The target is a bacterial DUF3892 domain-containing protein.

Target sequence: MTKARRVPLHRESDKELVGYLVQDATGWQAQTVFGYTIERTEDRATAELILREHGMSVLTGVWQYFDRDEQSWHACVLKEVQEHQVTIMRTNAMGYQDPNDYKKVTLQRPTDSDLIKA

Starting minibinder sequence: SREEFIELARRLQDLFQEAANNMTLSGLQAFQEIRIEFAKELMEIARTNPDGLVDFLEEYIEEFEEILKSRGPDSINPEELRARLQEIEERYRQ

The predicted pose of the binder on its target:
Amino acid sequence: MTKARRVPLHRESDKELVGYLVQDATGWQAQTVFGYTIERTEDRATAELILREHGMSVLTGVWQYFDRDEQSWHACVLKEVQEHQVTIMRTNAMGYQDPNDYKKVTLQRPTDSDLIKA
Amino acid sequence: SREEFIELARRLQDLFQEAANNMTLSGLQAFQEIRIEFAKELMEIARTNPDGLVDFLEEYIEEFEEILKSRGPDSINPEELRARLQEIEERYRQ
Repeated sequence: MTKARRVPLHRESDKELVGYLVQDATGWQAQTVFGYTIERTEDRATAELILREHGMSVLTGVWQYFDRDEQSWHACVLKEVQEHQVTIMRTNAMGYQDPNDYKKVTLQRPTDSDLIKA
Repeated sequence: SREEFIELARRLQDLFQEAANNMTLSGLQAFQEIRIEFAKELMEIARTNPDGLVDFLEEYIEEFEEILKSRGPDSINPEELRARLQEIEERYRQ
């Protein structure tokens, strides 16, 4: 069984990790620091450009997470991002908290089945 | 008006995304906490000073834009950002 190679991409100005390039059978994936695929491309240079332009900014957008207690999807923003876990705060569709629906959830190794970009 | 508020809120979300491209990962985490606190302050201003709400957002956005323009390629310091924006919040809090 062959595992996909994962190449870290660092910003030159401050050496900050902005995401990963992952080669698969059809080309390249631009992945966030926690492994979410932003976009799939045919060549590496395009995936690098996507990460340099969007790898950090995508983390501040509105996301959707699956709440296992409620068995439904909800809008959220990412409060804390680590390689293998993401802490989210529930929001309305515009990314602002509703004081009547205040919830924080930590997701371990999230996949497309429990955390997706809105 | 309601339409003005919605437009300003959307414009601010665009500025938040632009700012993220100028932060480290640790800075982004602090920035997300600023955004979370901002949502609380926005609701408090809406409750205590509703007549000032649109003016608050306009001033907040103008200051945010100024910070982004002044940084060029350098990373934004989240604590400086918090301090400058907090001064605006305090003026509109009743």

All structures and outcomes here are computed predictions, and none has been tested experimentally.

## Design 1

What happens when the binder's second helix takes L to V at position 28 and F to Y at position 31?

Prediction: The design is superior by the score and becomes the best so far. Binder L28 packs against target L59 and T60, whereas the shorter valine only grazes them and M56. Position 31 loses its contact with target T60, while binder L25 gains one with V81. These contacts do not readily explain the improvement.

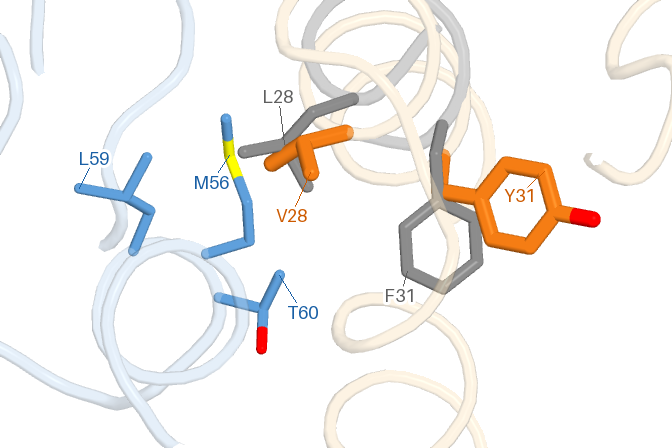
L to V at 28 and F to Y at 31 near target M56, L59 and T60, with old side chains gray, new ones orange and target residues blue. The close-ups each come from a single predicted structure, whose polar contacts are dashed; the text counts only contacts that most of the models share.

## Design 2

How do E to D at position 33 and F to L at position 38 fare?

Prediction: The score is about level, so neither mutation is kept. Aspartate preserves the salt bridge to target K79. Leucine only brushes target Y96, where phenylalanine packs, suggesting that this ring contact is dispensable.

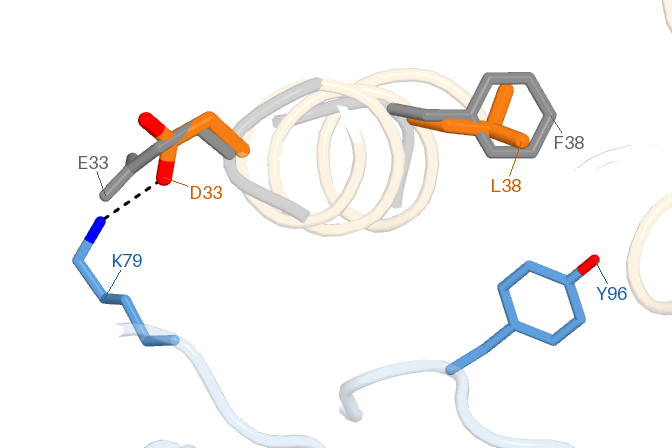
E to D at 33 and F to L at 38, with target K79 and Y96.

## Design 3

What comes of Q to F at position 13, Q to H at position 17 and Q to Y at position 32?

Prediction: This combination is inferior by the score and is dropped. Binder F13 finds no steady contact, while H17 adds hydrogen bonds to target E53, H54 and S57. Binder Y32 gives up target T60 and the L78 backbone for V77 and the G95 backbone. The binder shifts and loses contacts with target Y96 and K79, which may outweigh the new bonds.

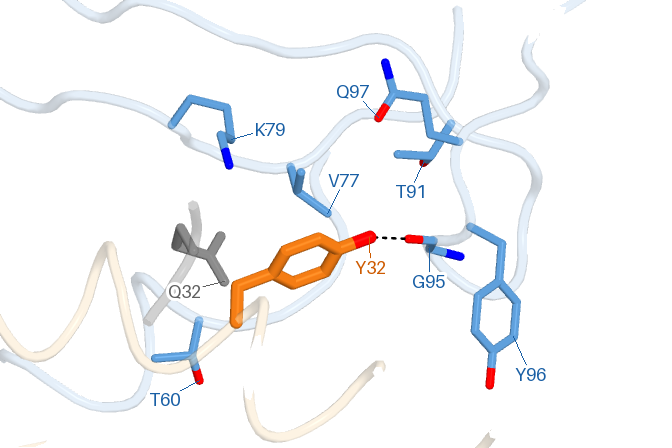
Q to Y at 32 among target T60, V77, K79 and G95.

## Design 4

What about Q to K at position 17, M to R at position 23 and Q to T at position 29?

Prediction: By the score, the design is far inferior and is discarded, with no reliable placement on the target. The original residues touch target S57, R11, and E80 and V81, respectively. An arginine near target R11 could be repelled, but no single cause is isolated.

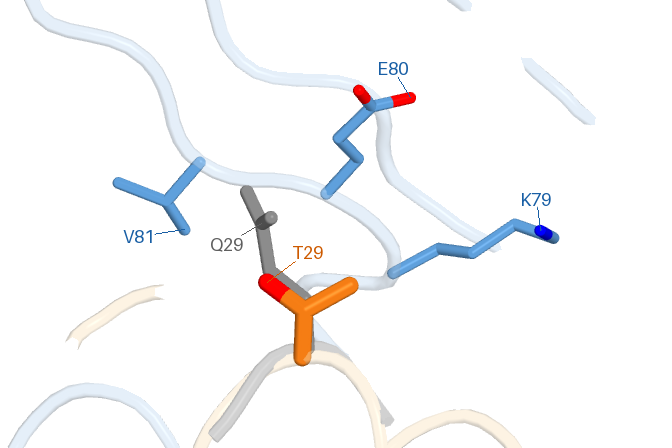
Q to T at 29 beside target K79, E80 and V81.

## Design 5

How does the second helix respond to Q to N at position 29 and K to R at position 40?

Prediction: The pair is superior by the score and carries forward. The shorter amide still packs on target E80 and hydrogen-bonds to the V81 backbone, while binder R40 has less contact with target Y102 than lysine does. Binder V28 and Q32 gain packing on target L59 and K79, so the helix may sit more snugly.

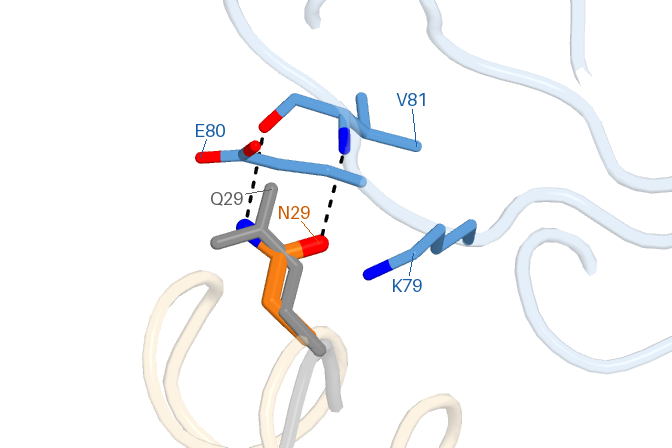
Q to N at 29 beside target K79, E80 and V81.

## Design 6

What follows from N to S at position 21, E to R at position 58 and Y to I at position 92?

Prediction: The result is roughly tied with the best design so far, which stays. Binder S21 loses asparagine's hydrogen bond to target S57, apparently at little cost. Binder positions 58 and 92 have no steady target contact before or after.

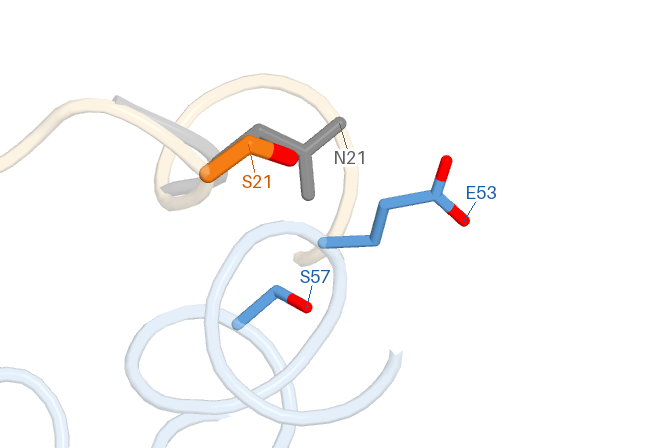
N to S at 21 near target E53 and S57.

## Design 7

How do L to M at position 25 and F to Y at position 38 compare?

Prediction: They are far inferior by the score and are left behind. Binder M25 retains leucine's contacts with target E16, V33 and V81 and also reaches M56 and L59. Binder Y38 adds a hydrogen bond to target Y96. Contacts increase, so they do not account for the drop.

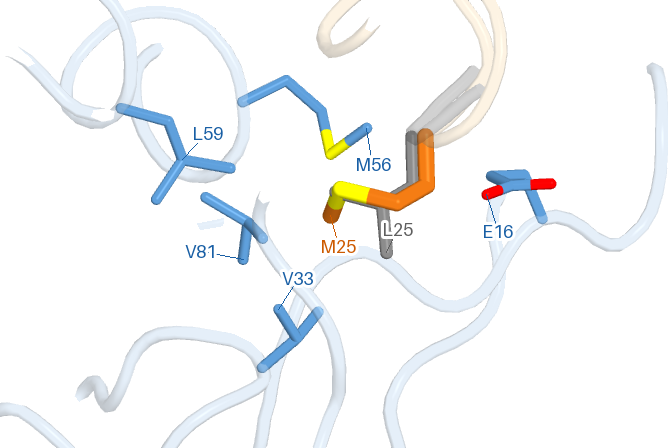
L to M at 25 among target E16, V33, M56, L59 and V81.

## Design 8

What is the effect of T to N at position 24, in a loop, and R to V at position 35?

Prediction: The score rates this design far inferior, and it is set aside. Binder position 24 still packs on target E16. Valine, short and nonpolar, cannot replace the hydrogen bond from binder R35 to the target T60 backbone, which is the likelier cause.

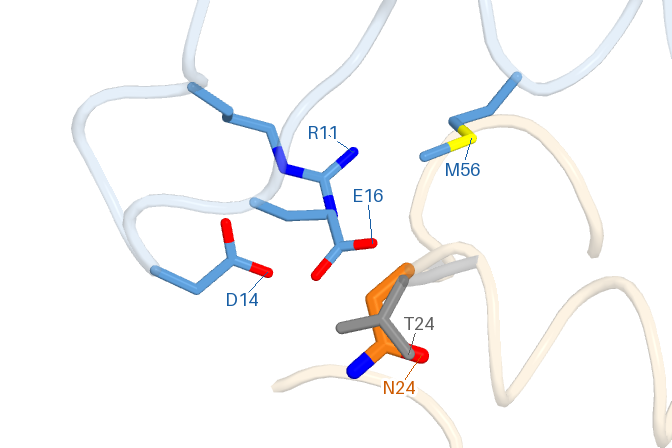
T to N at 24 near target R11, D14 and E16.

## Design 9

What happens with N to F at position 29 and I to F at position 36?

Prediction: This pair is far inferior by the score and is not retained. Binder F29 lies along target L78 to V81 but loses the hydrogen bond to V81. Binder F36 keeps target V77 and M89 but loses K79 and Q97. The bond from binder R35 to target T60 also goes, suggesting that the bulky rings unsettle the helix.

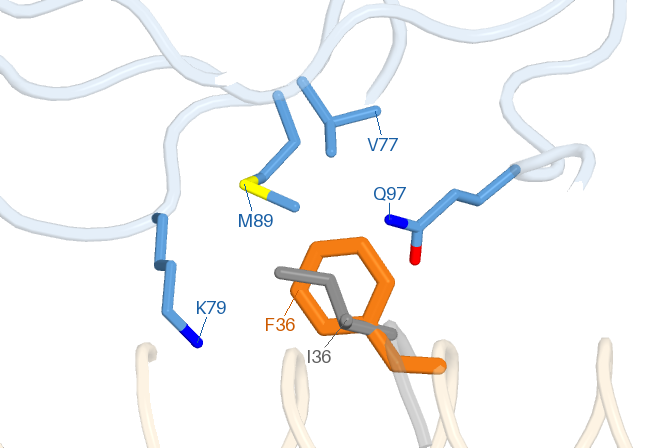
I to F at 36 among target V77, K79, M89 and Q97.

## Design 10

Where do Q to H at position 17 and E to F at position 33 lead?

Prediction: The design is inferior by the score, so the best design so far stands. Binder H17 adds hydrogen bonds to target S57, while F33 loses glutamate's marginal contact with K79. Removing an acid near that lysine may hurt, though H17 also appears in the inferior design 3.

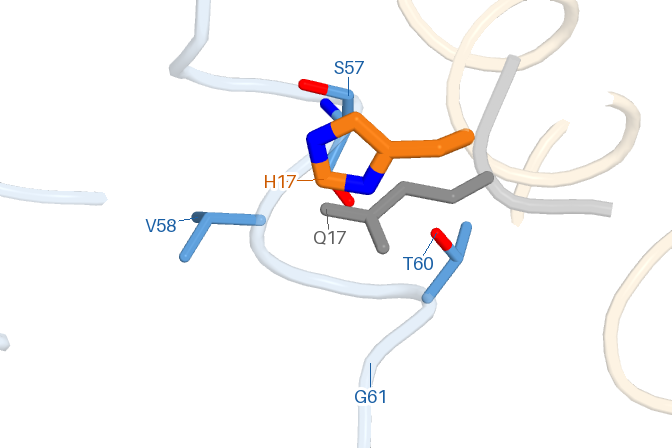
Q to H at 17 near target S57 and T60.

## Design 11

What results from M to Y at position 23 and Q to H at position 32?

Prediction: Far inferior by the score, this design has no trustworthy bound arrangement and is dropped. Binder M23 bonds through its backbone to target R11, and Q32 spans target T60, L78 and K79. A ring may fit poorly where the flexible glutamine sits, as design 3 also hints, but neither design isolates it.

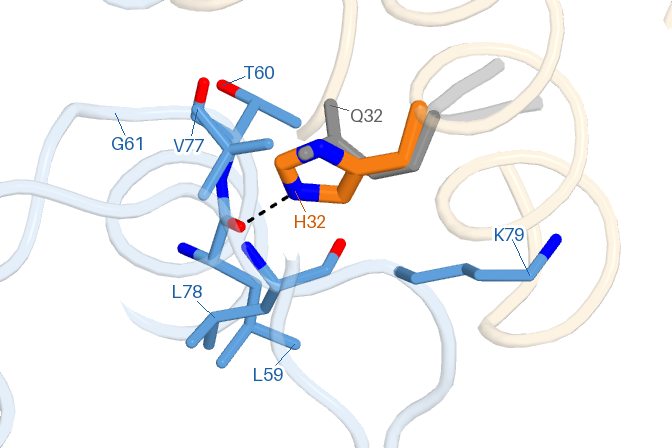
Q to H at 32 near target T60, L78 and K79.

## Design 12

How does the binder take L to F at position 12, L to F at position 25 and E to S at position 33?

Prediction: The trio is far inferior by the score and is discarded, with its docking uncertain. Binder L12 and E33 only skim target Y96 and K79, whereas L25 packs against V33 and V81. Crowding at position 25 is one possible cause.

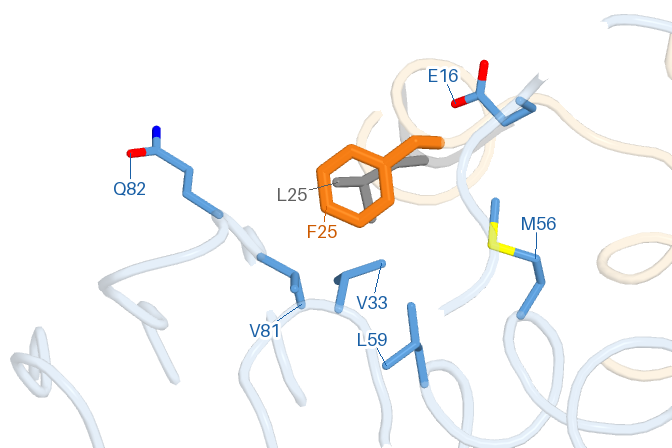
L to F at 25 among target E16, V33, M56 and V81.

## Design 13

What comes of F to Y at position 16, A to G at position 39 and E to I at position 89?

Prediction: The score finds this design superior, and all three mutations stay. Binder position 16 still only grazes target T60, and 89 remains out of contact. Binder G39 gives up alanine's packing on target Y96, and A9 loses its bond to Y96. Binder F5 gains target M94 and Q13 bonds to the T60 backbone, so a small resettling of the first helix may help.

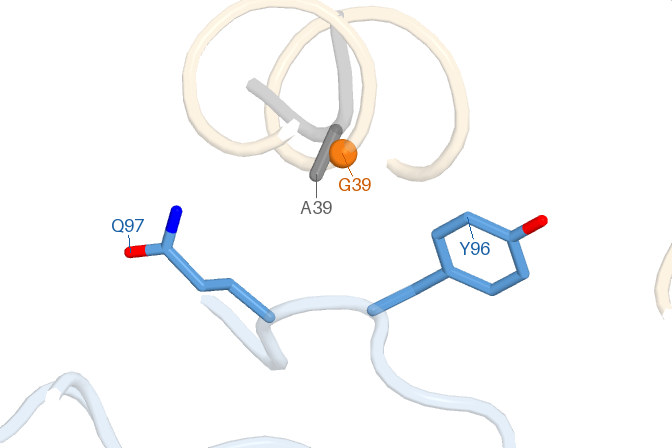
A to G at 39 beside target Y96 and Q97.

## Design 14

What does L to E at position 25 do alone?

Prediction: It is far inferior by the score and is not kept, and no dependable complex emerges. Binder L25 packs on the hydrophobic target residues V33 and V81, with its backbone bonded to E16. Glutamate probably fails because it puts a charge against that nonpolar patch, near another acid.

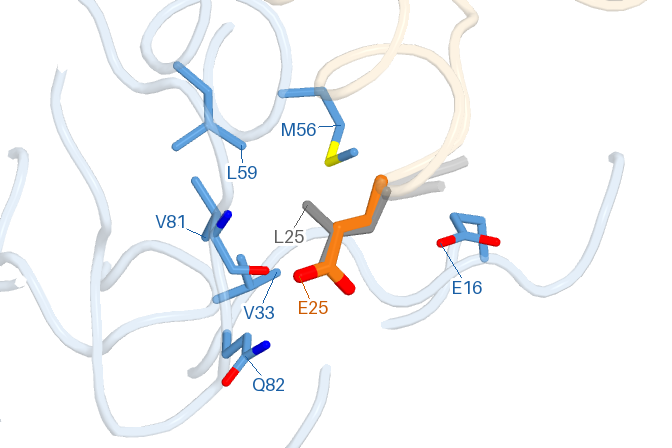
L to E at 25 among target E16, V33 and V81.

## Design 15

What does A to S at position 9, in the first helix, do alone?

Prediction: Serine is superior by the score and joins the best design so far. Alanine only skims target M94 and Y96, whereas serine packs on both and hydrogen-bonds to Y96. Binder F5 also gains target Y96 and R40 bonds to Q97, although Q13 loses T60 and F38 loses Y96. A small hydroxyl seems to suit this spot.

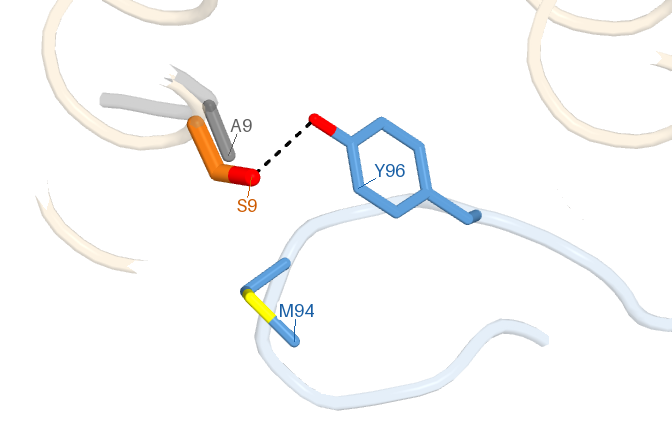
A to S at 9 beside target M94 and Y96.

## Design 16

How do S to L at position 1 and N to S at position 21 fare?

Prediction: The score is essentially unchanged, and neither is adopted. Binder position 1 has no steady target contact either way. Binder S21 loses a backbone hydrogen bond to target R11, yet appears tolerated, as in design 6.

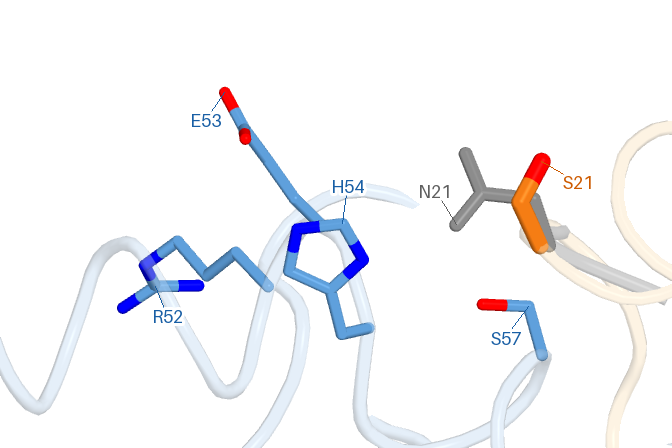
N to S at 21 near target R52, E53 and S57.

## Design 17

What follows from Q to R at position 13 and M to G at position 43?

Prediction: The pair is inferior by the score and is dropped. Binder R13 loses glutamine's hydrogen bond to the target M94 backbone, and G43 has no side chain to pack on Y96. Binder R40 also loses its bond to target Q97. Either mutation could loosen this end of the interface.

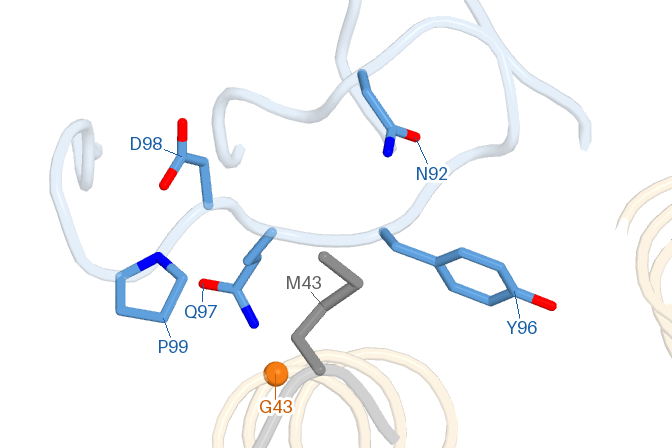
M to G at 43 near target Y96 and P99.

## What this target wants

Design 15 is the best overall, far superior to the start by the score, with a confidently predicted interface. It carries the mutations of designs 1, 5, 13 and 15.

Final sequence: SREEFIELSRRLQDLYQEAANNMTLSGVNAYQEIRIEFGRELMEIARTNPDGLVDFLEEYIEEFEEILKSRGPDSINPEELRARLQEIIERYRQ

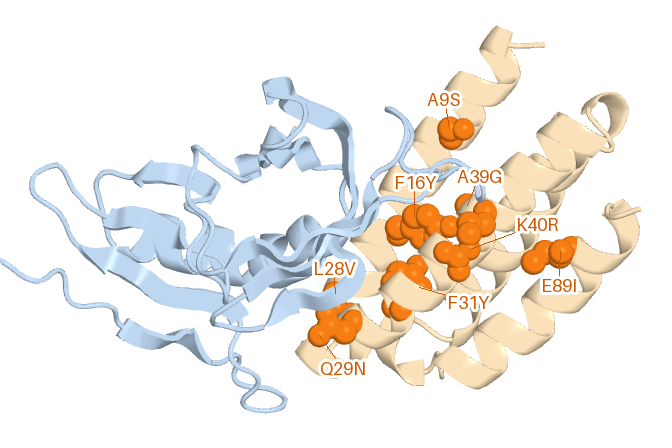
The whole final complex, with the target pale blue, the binder pale orange and the mutated side chains as orange spheres.

The predictions favor leucine at binder position 25, against target V33 and V81, and a small polar serine at 9, beside target M94 and Y96. These preferences have the clearest support, since each position is tested alone.

Along the second helix, they favor amides at binder positions 29 and 32 and arginine at 35, which bond to the target backbone at V81, L78 and T60. Binder V28 and I36 supply aliphatic packing on target L59 and on V77 and M89. Around target M94 to P99, binder F5, I6, L42 and M43 provide hydrophobic contact, while Q13 and R40 add hydrogen bonds. The binder backbone at 21 to 23 engages target R11, and position 21 tolerates serine.

The predictions disfavor an acid at binder position 25 and, less certainly, rings at 25, 29, 32 or 36 and much shorter side chains at 35 or 43. Extra contacts alone do not ensure stronger predicted binding.